# Mutating a nanobody against mouse Bspry

The target was mouse B box and SPRY domain-containing protein (Bspry).

Target sequence: SPLLTQLWAASVLGSLSGVEEVLIDERTVSPLLHLSEDRRTLTFIAKKSKVCSDEPERFDHWPNALAATAFQTGLHAWIVNVKHSCAYKVGVASDQLPRKGSGNDCRLGHNAFSWVFSRYDQEFCFSHNGYHEPLPLLRCPAQLGMLLDLQAGELVFYEPASGTVLHIHRASFPQVLFPVFAVADQLISIVRGPLAT

Starting nanobody, numbered sequentially along the chain: EVQLVESGGGVVQPGGSLRLSCAASGFTFSSYAMYWYRQAAGIERELIASIYSGGSTNYVDSVKGRFTISRDNSENTMYLQMNSLRAEDTGLYYCASRDIYEGWTFEYDFDYWGQGTLVTVSS

Structure prediction before any mutation:
Amino acid sequence: SPLLTQLWAASVLGSLSGVEEVLIDERTVSPLLHLSEDRRTLTFIAKKSKVCSDEPERFDHWPNALAATAFQTGLHAWIVNVKHSCAYKVGVASDQLPRKGSGNDCRLGHNAFSWVFSRYDQEFCFSHNGYHEPLPLLRCPAQLGMLLDLQAGELVFYEPASGTVLHIHRASFPQVLFPVFAVADQLISIVRGPLAT
Amino acid sequence: EVQLVESGGGVVQPGGSLRLSCAASGFTFSSYAMYWYRQAAGIERELIASIYSGGSTNYVDSVKGRFTISRDNSENTMYLQMNSLRAEDTGLYYCASRDIYEGWTFEYDFDYWGQGTLVTVSS
């Protein structure tokens, strides 16, 4: 039930020492994106930046980026402000996610290396390995919380303001996961956690 | 054969209004997300407003509350109503489109661009 789901989310969040400090790894950022100086905001620029350095880690076709922090064990949470974008993906990816090319292997949610909550227009979806599960949200969230429990094998998407769980995915995750992001309209921002639980 | 043609640019004083139009042909307009970009001298193009086939609209903060994007699918035309214009709104305004109907996909290149229409805000 929604009430039990909210109580579960509040209980799990209460067991955390705080929301993780997540910063974007500038070496991974697609040329279609501009990364802010504080490494928290990705802005879609639609035209490849010619000043981007040539990095092996950089996505070169899809407007993706990874966080610098990898998660290997334990319980982790981070929040993304998504109120300014009608086209985005957020979630986790394996370190094995390919970076180069226009194929599905680099396209978040279309491969075995990425697990994402996405928005396009008025449609919301959870995607992994080419399977896309529509999520019938009643309203567009302004912020998305992610909670990753690597021991339990759970990835939870929730709305921080209400504590409402939007989706739970259960899987045997690879040992190393990074927060992953894509944006194709305006911007998304990682929330600095002064409201750590 | 796809064409996007902007019109409605001109010279206006600060505080004034303009309405830009983007006439589209050569594709199924109602299926495409449509976008307005602007480019000031010496600066890269910036996305300022978007409108999706399902009704979502989005604006960069600097124009929110002053600009309104809209579309008329029966006339294959997108509009940008610009009110309370400021000197920093001066630039070349482009319309663009992207066919991303596969749903949950992002394209990093827009399919089509117009040539732009010039807006000058000066006293």

All structures and changes in binding described here were computed, and none was measured.

Round 1. Tyr101Asp, Glu102Ser and Phe106Thr changed the nanobody's third binding loop, CDR3. Tyr101 had no stable contact, Glu102 grazed target Arg107, and Phe106 lay against target Pro63, Ala87, Tyr88, Lys89 and Ala184. The variant probably ranked worse than the start and was dropped. Thr106 sat by target His61 and Trp62 instead, perhaps too small to cover the ring's patch.

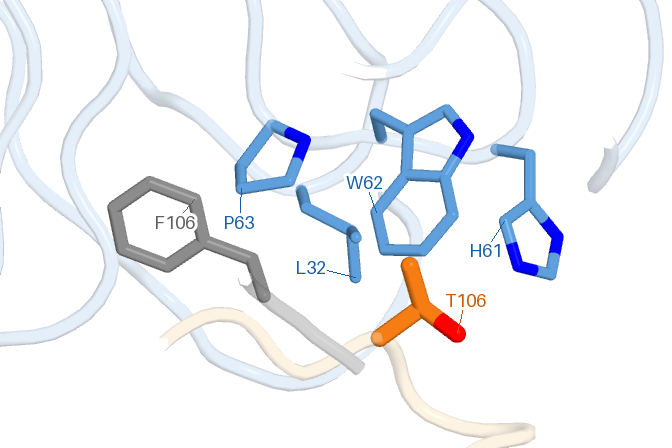
Phe106Thr, with the old side chain in gray overlaid on the new in orange, and target Leu32, His61, Trp62 and Pro63 in blue. Dashes in these pictures mark polar contacts in a single prediction; the discussion ignores those that don't recur across predictions.

Round 2. Ile100Met replaced a CDR3 residue that only brushed target Tyr120. It scored below the start. Met100 rested against target Tyr120 and Ala184, but the nanobody shifted, losing hydrogen bonds to target Ala184 and Asp185 and bringing its Arg45 near the like-charged target Lys47. Those costs apparently outweighed the added packing.

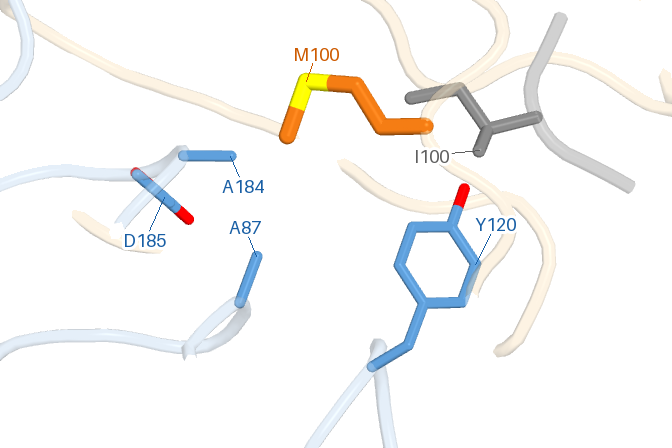
Ile100Met with target Ala87, Tyr120, Ala184 and Asp185.

Round 3. Phe106Leu removed the ring beside target Lys89 and Ala184, while Phe110Tyr altered a CDR3 residue that skimmed target Phe44. The pair was predicted to be deleterious. Leu106 kept only a faint contact with target His61, and Tyr110 had no steady partner. Vacating the ring's patch was a likely cause, though neither mutation was tested alone.

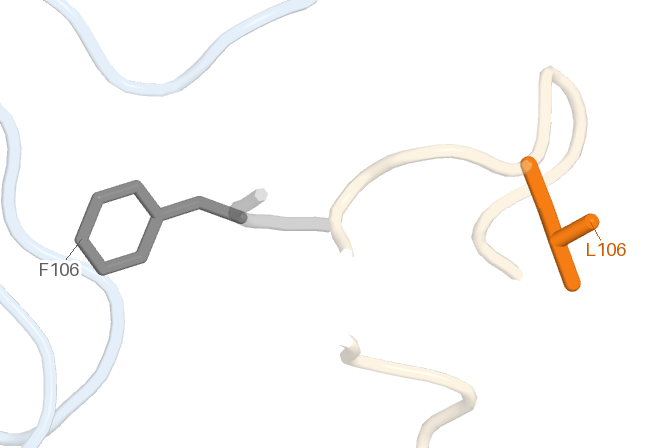
Phe106Leu in overlay, with no target residue near enough to draw.

Round 4. Tyr101Lys changed a residue with no steady partner, and Phe106Trp enlarged the ring lying on target Lys89 and Ala184. Together they scored slightly above the start, giving a new best design so far. Trp106 kept most of the patch, reached target Tyr120, and formed hydrogen bonds with target Arg107 and the Arg119 backbone. Lys101 merely grazed target Tyr120, so tryptophan seemed the likelier contributor, although this was not isolated.

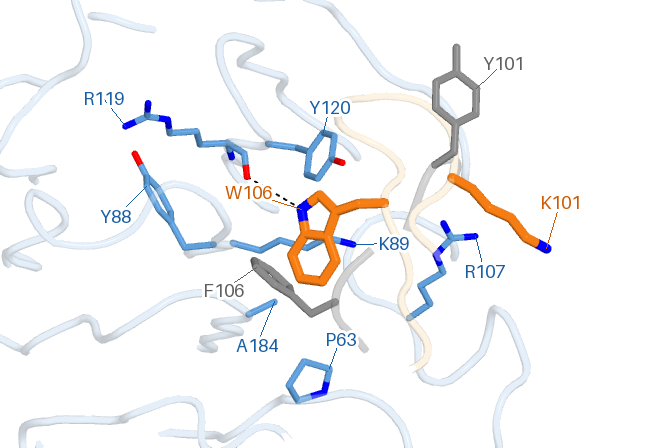
Phe106Trp and Tyr101Lys in overlay, with target Pro63, Tyr88, Lys89, Arg107, Arg119, Tyr120 and Ala184.

Round 5. Tyr35Ser, at a CDR1 site without steady contacts, came with Lys101Tyr near target Tyr120 and Trp106Thr on the patch around target Lys89. This ranked far worse than the round 4 design. Thr106 scarcely reached target His61 and Trp62, and hydrogen bonds to target His84, Asp185 and Gln186 were lost elsewhere. Removing the large ring may have loosened the wider interface.

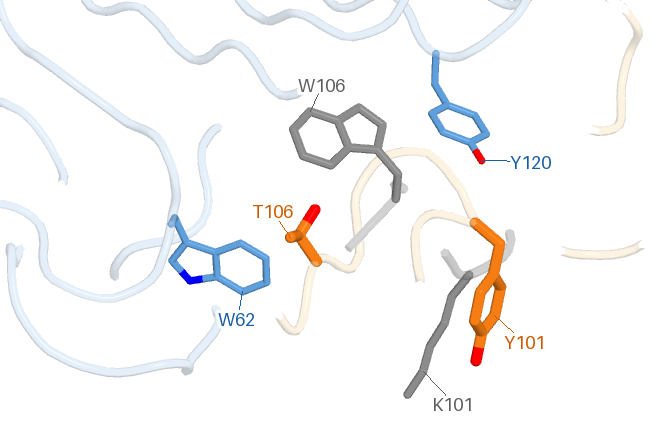
Trp106Thr and Lys101Tyr in overlay, with target Trp62 and Tyr120.

Round 6. Lys101Tyr and Trp106Thr were combined with Glu107Pro, which replaced a CDR3 glutamate salt-bridged to target Arg107. The prediction was strongly deleterious. The nanobody could not be placed reliably, so no contacts explained the result, though proline both removes the charge and restricts the backbone.

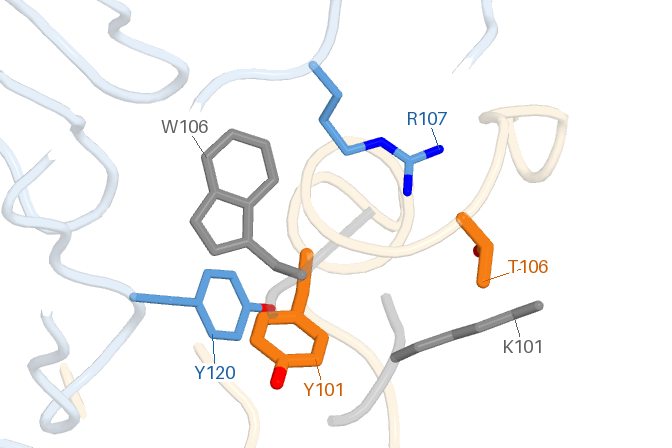
Trp106Thr and Lys101Tyr in overlay, with target Arg107 and Tyr120.

Round 7. Ile100Tyr, at a residue now resting on target Tyr120, accompanied Lys101Tyr and Trp106Thr. The trio scored far below the best design so far. Tyr100 still met target Tyr120, but Thr106 had no lasting contact. A ring at 100 apparently could not replace one at 106.

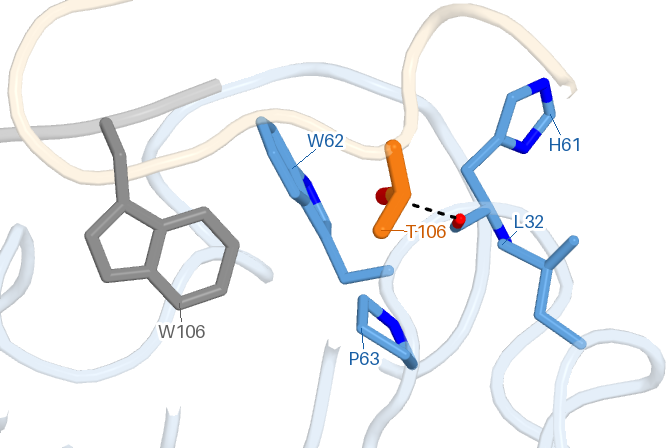
Trp106Thr in overlay, with target Leu32, His61, Trp62 and Pro63.

Round 8. Glu102Arg reversed the charge of a residue with no steady partner, again alongside Lys101Tyr and Trp106Thr. This probably ranked worse, and the round 4 design stayed. Thr106 kept only a backbone hydrogen bond to target Arg107. Arg102 formed a salt bridge with target Glu123, which may have offset some lost packing.

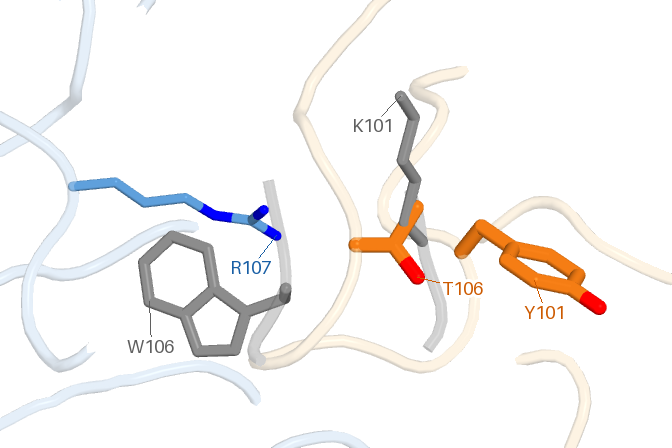
Trp106Thr and Lys101Tyr in overlay, with target Arg107.

Round 9. Lys101Pro, Glu102Lys, Thr105Asp and Trp106Leu came together in CDR3. The first two sites had little contact, Thr105 met target Arg107, His110 and His132, and Trp106 covered the patch around target Lys89. The set was predicted to be beneficial and was carried forward. Asp105 formed a salt bridge with target Lys89 and a hydrogen bond with target His110. Leu106 touched target Ala87 and kept the backbone bond to target Arg107, while Pro101 and Lys102 made little contact. The new charge pair plausibly more than compensated for the smaller side chain at 106.

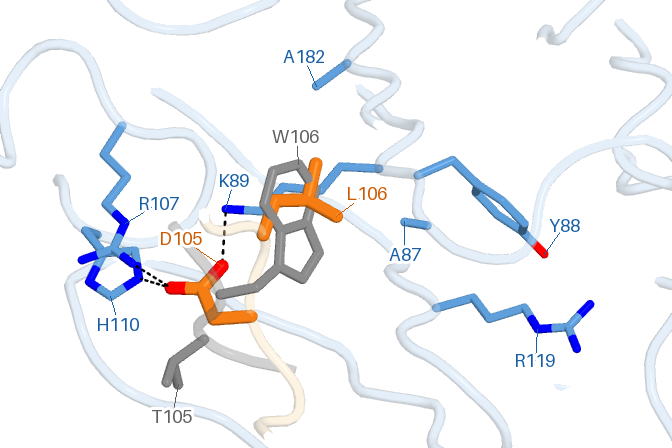
Trp106Leu and Thr105Asp with target Ala87, Tyr88, Lys89, Arg107, His110, Arg119 and Ala182.

Round 10. Lys102Ser changed a residue that brushed target Tyr120, and Asp105Thr removed the acid paired with target Lys89 and His110. The result ranked worse than the round 9 design. Ser102 made the same light contact, whereas Thr105 only skimmed target Lys89, Arg107 and His110. This pointed to a need for negative charge beside that basic cluster.

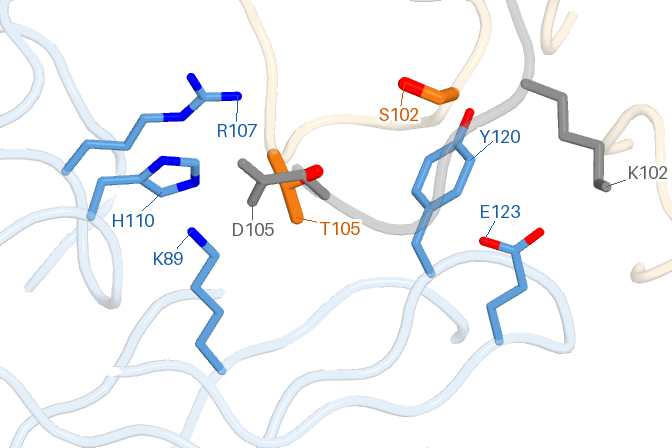
Asp105Thr and Lys102Ser with target Lys89, Arg107, His110, Tyr120 and Glu123.

Round 11. Lys102Ser and Asp105Thr were repeated with Ile100Phe, at a site that no longer had a steady contact. This scored far below the best design so far. Phe100 leaned on target Tyr120, but the nanobody's Leu106 lost its backbone bond to target Arg107, and its Leu47 left target Asp185. Comparison with round 10 suggested that the ring at 100 added harm, perhaps by displacing the loop.

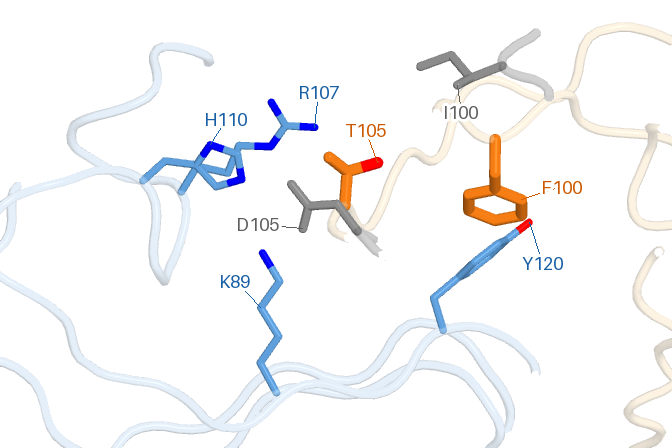
Asp105Thr and Ile100Phe with target Lys89, Arg107, His110 and Tyr120.

Round 12. Lys102Glu, Asp105Thr and Leu106Thr replaced residues that met target Tyr120, Lys89 and Ala87, respectively. The combination was predicted to be deleterious. The pose shifted, with Thr105 moving to target His61 and Trp62 and Thr106 grazing target Leu32 and Ala46. Glu102 gained a salt bridge with target Arg107, which seemingly could not replace the earlier contacts at 105 and 106.

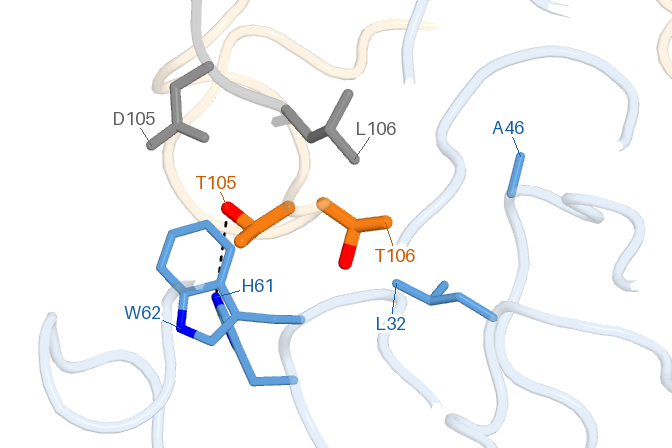
Asp105Thr and Leu106Thr in overlay, with target Leu32, Ala46, His61 and Trp62.

Round 13. Tyr32Asn in CDR1 and Pro101Tyr changed sites without steady contacts, while Leu106Trp and Glu107Thr changed partners of target Ala87 and Arg107. The net effect was predicted to be about neutral, so the round 9 design remained. Trp106 spread over target Ala87, Tyr88, Lys89, Tyr120, Ala182 and Ala184, but the salt bridge from position 107 vanished, as did the nanobody's Leu47 contacts with target Asp185 and Gln186. Gains and losses may have cancelled.

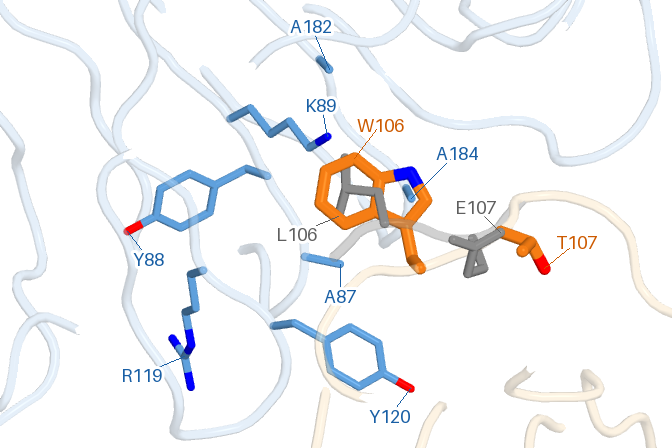
Leu106Trp and Glu107Thr with target Ala87, Tyr88, Lys89, Arg119, Tyr120, Ala182 and Ala184.

Round 14. Gly54His added a side chain in CDR2, where the glycine backbone had hydrogen-bonded to target Asp121. This single mutation ranked far worse. No reliable pose emerged to show why, but histidine may have been too bulky or unsuited to the backbone shape there.

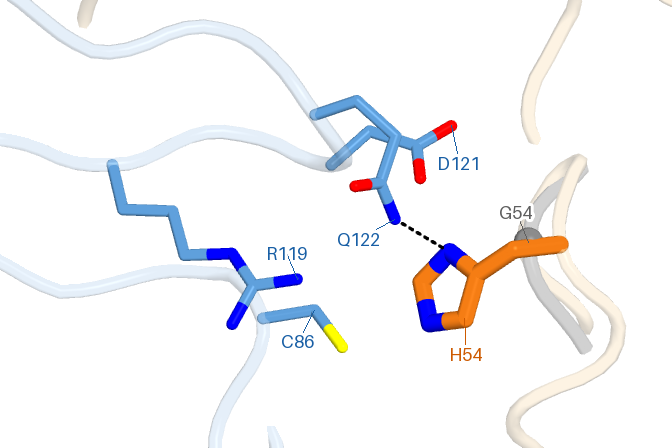
Gly54His in overlay, with target Cys86, Arg119, Asp121 and Gln122.

Round 15. Tyr35His and Pro101Tyr altered residues with no stable partners, and Leu106Phe replaced the leucine beside target Ala87. The variant scored above the round 9 design and was kept. Phe106 lay against target Lys89, Tyr120 and Ala184, Tyr101 met target Tyr120 and Glu123, and His35 made no steady contact. The nanobody's Asp99 gained a hydrogen bond to target Tyr120, although CDR2 lost some contacts. Aromatic packing with Asp105 retained was a plausible reason, but no mutation was isolated.

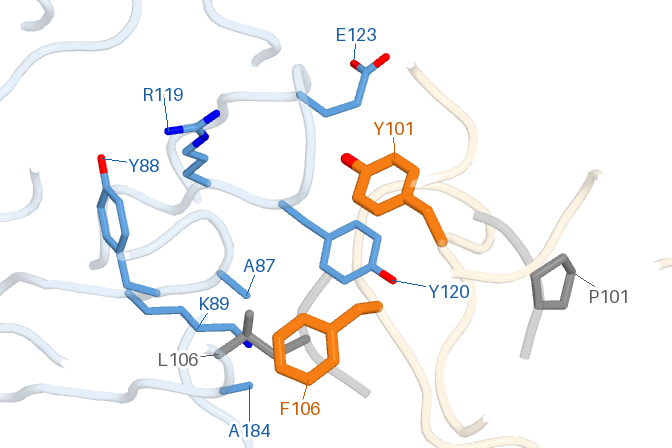
Leu106Phe and Pro101Tyr with target Ala87, Tyr88, Lys89, Arg119, Tyr120, Glu123 and Ala184.

The round 15 design was the best overall and ranked far better than the start, with a confidently predicted interface. Positions 101 and 106 had returned to their original residues, leaving Tyr35His, Glu102Lys and Thr105Asp as the net mutations.

Final sequence: EVQLVESGGGVVQPGGSLRLSCAASGFTFSSYAMHWYRQAAGIERELIASIYSGGSTNYVDSVKGRFTISRDNSENTMYLQMNSLRAEDTGLYYCASRDIYKGWDFEYDFDYWGQGTLVTVSS

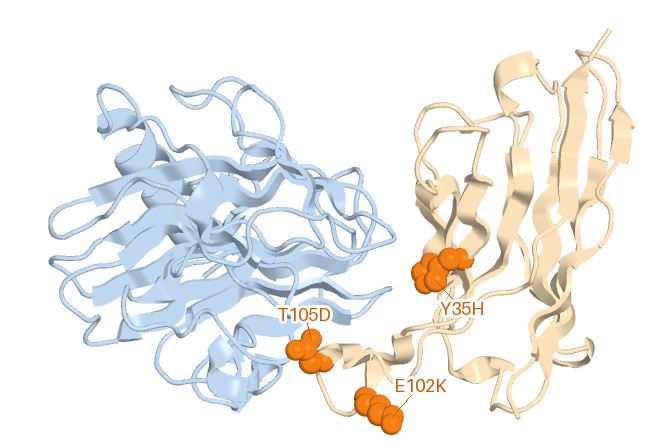
The final complex, with the target in pale blue, the nanobody in pale orange and side chains that differ from the start as orange spheres.

Against Bspry, the predictions favored an acid next to a large hydrophobic residue in CDR3. Asp105 complemented target Lys89, Arg107 and His110, while Phe106 covered target Lys89, Tyr120 and Ala184. Tryptophan also suited 106, and leucine was tolerated in a design carrying Asp105. Around this pair, the nanobody's Asp99 and Tyr101 met target Tyr120, and its Trp104 met target His110 and His132. In CDR2, Tyr52, Gly54, Ser56 and Asn58 supplied hydrogen bonds to the acidic target residues Asp121 and Asp185.

The predictions disfavored histidine at nanobody position 54 and methionine at 100. With less certainty, because the mutations came in groups, they also argued against rings at 100, threonine at 106 and giving up the acid at 105.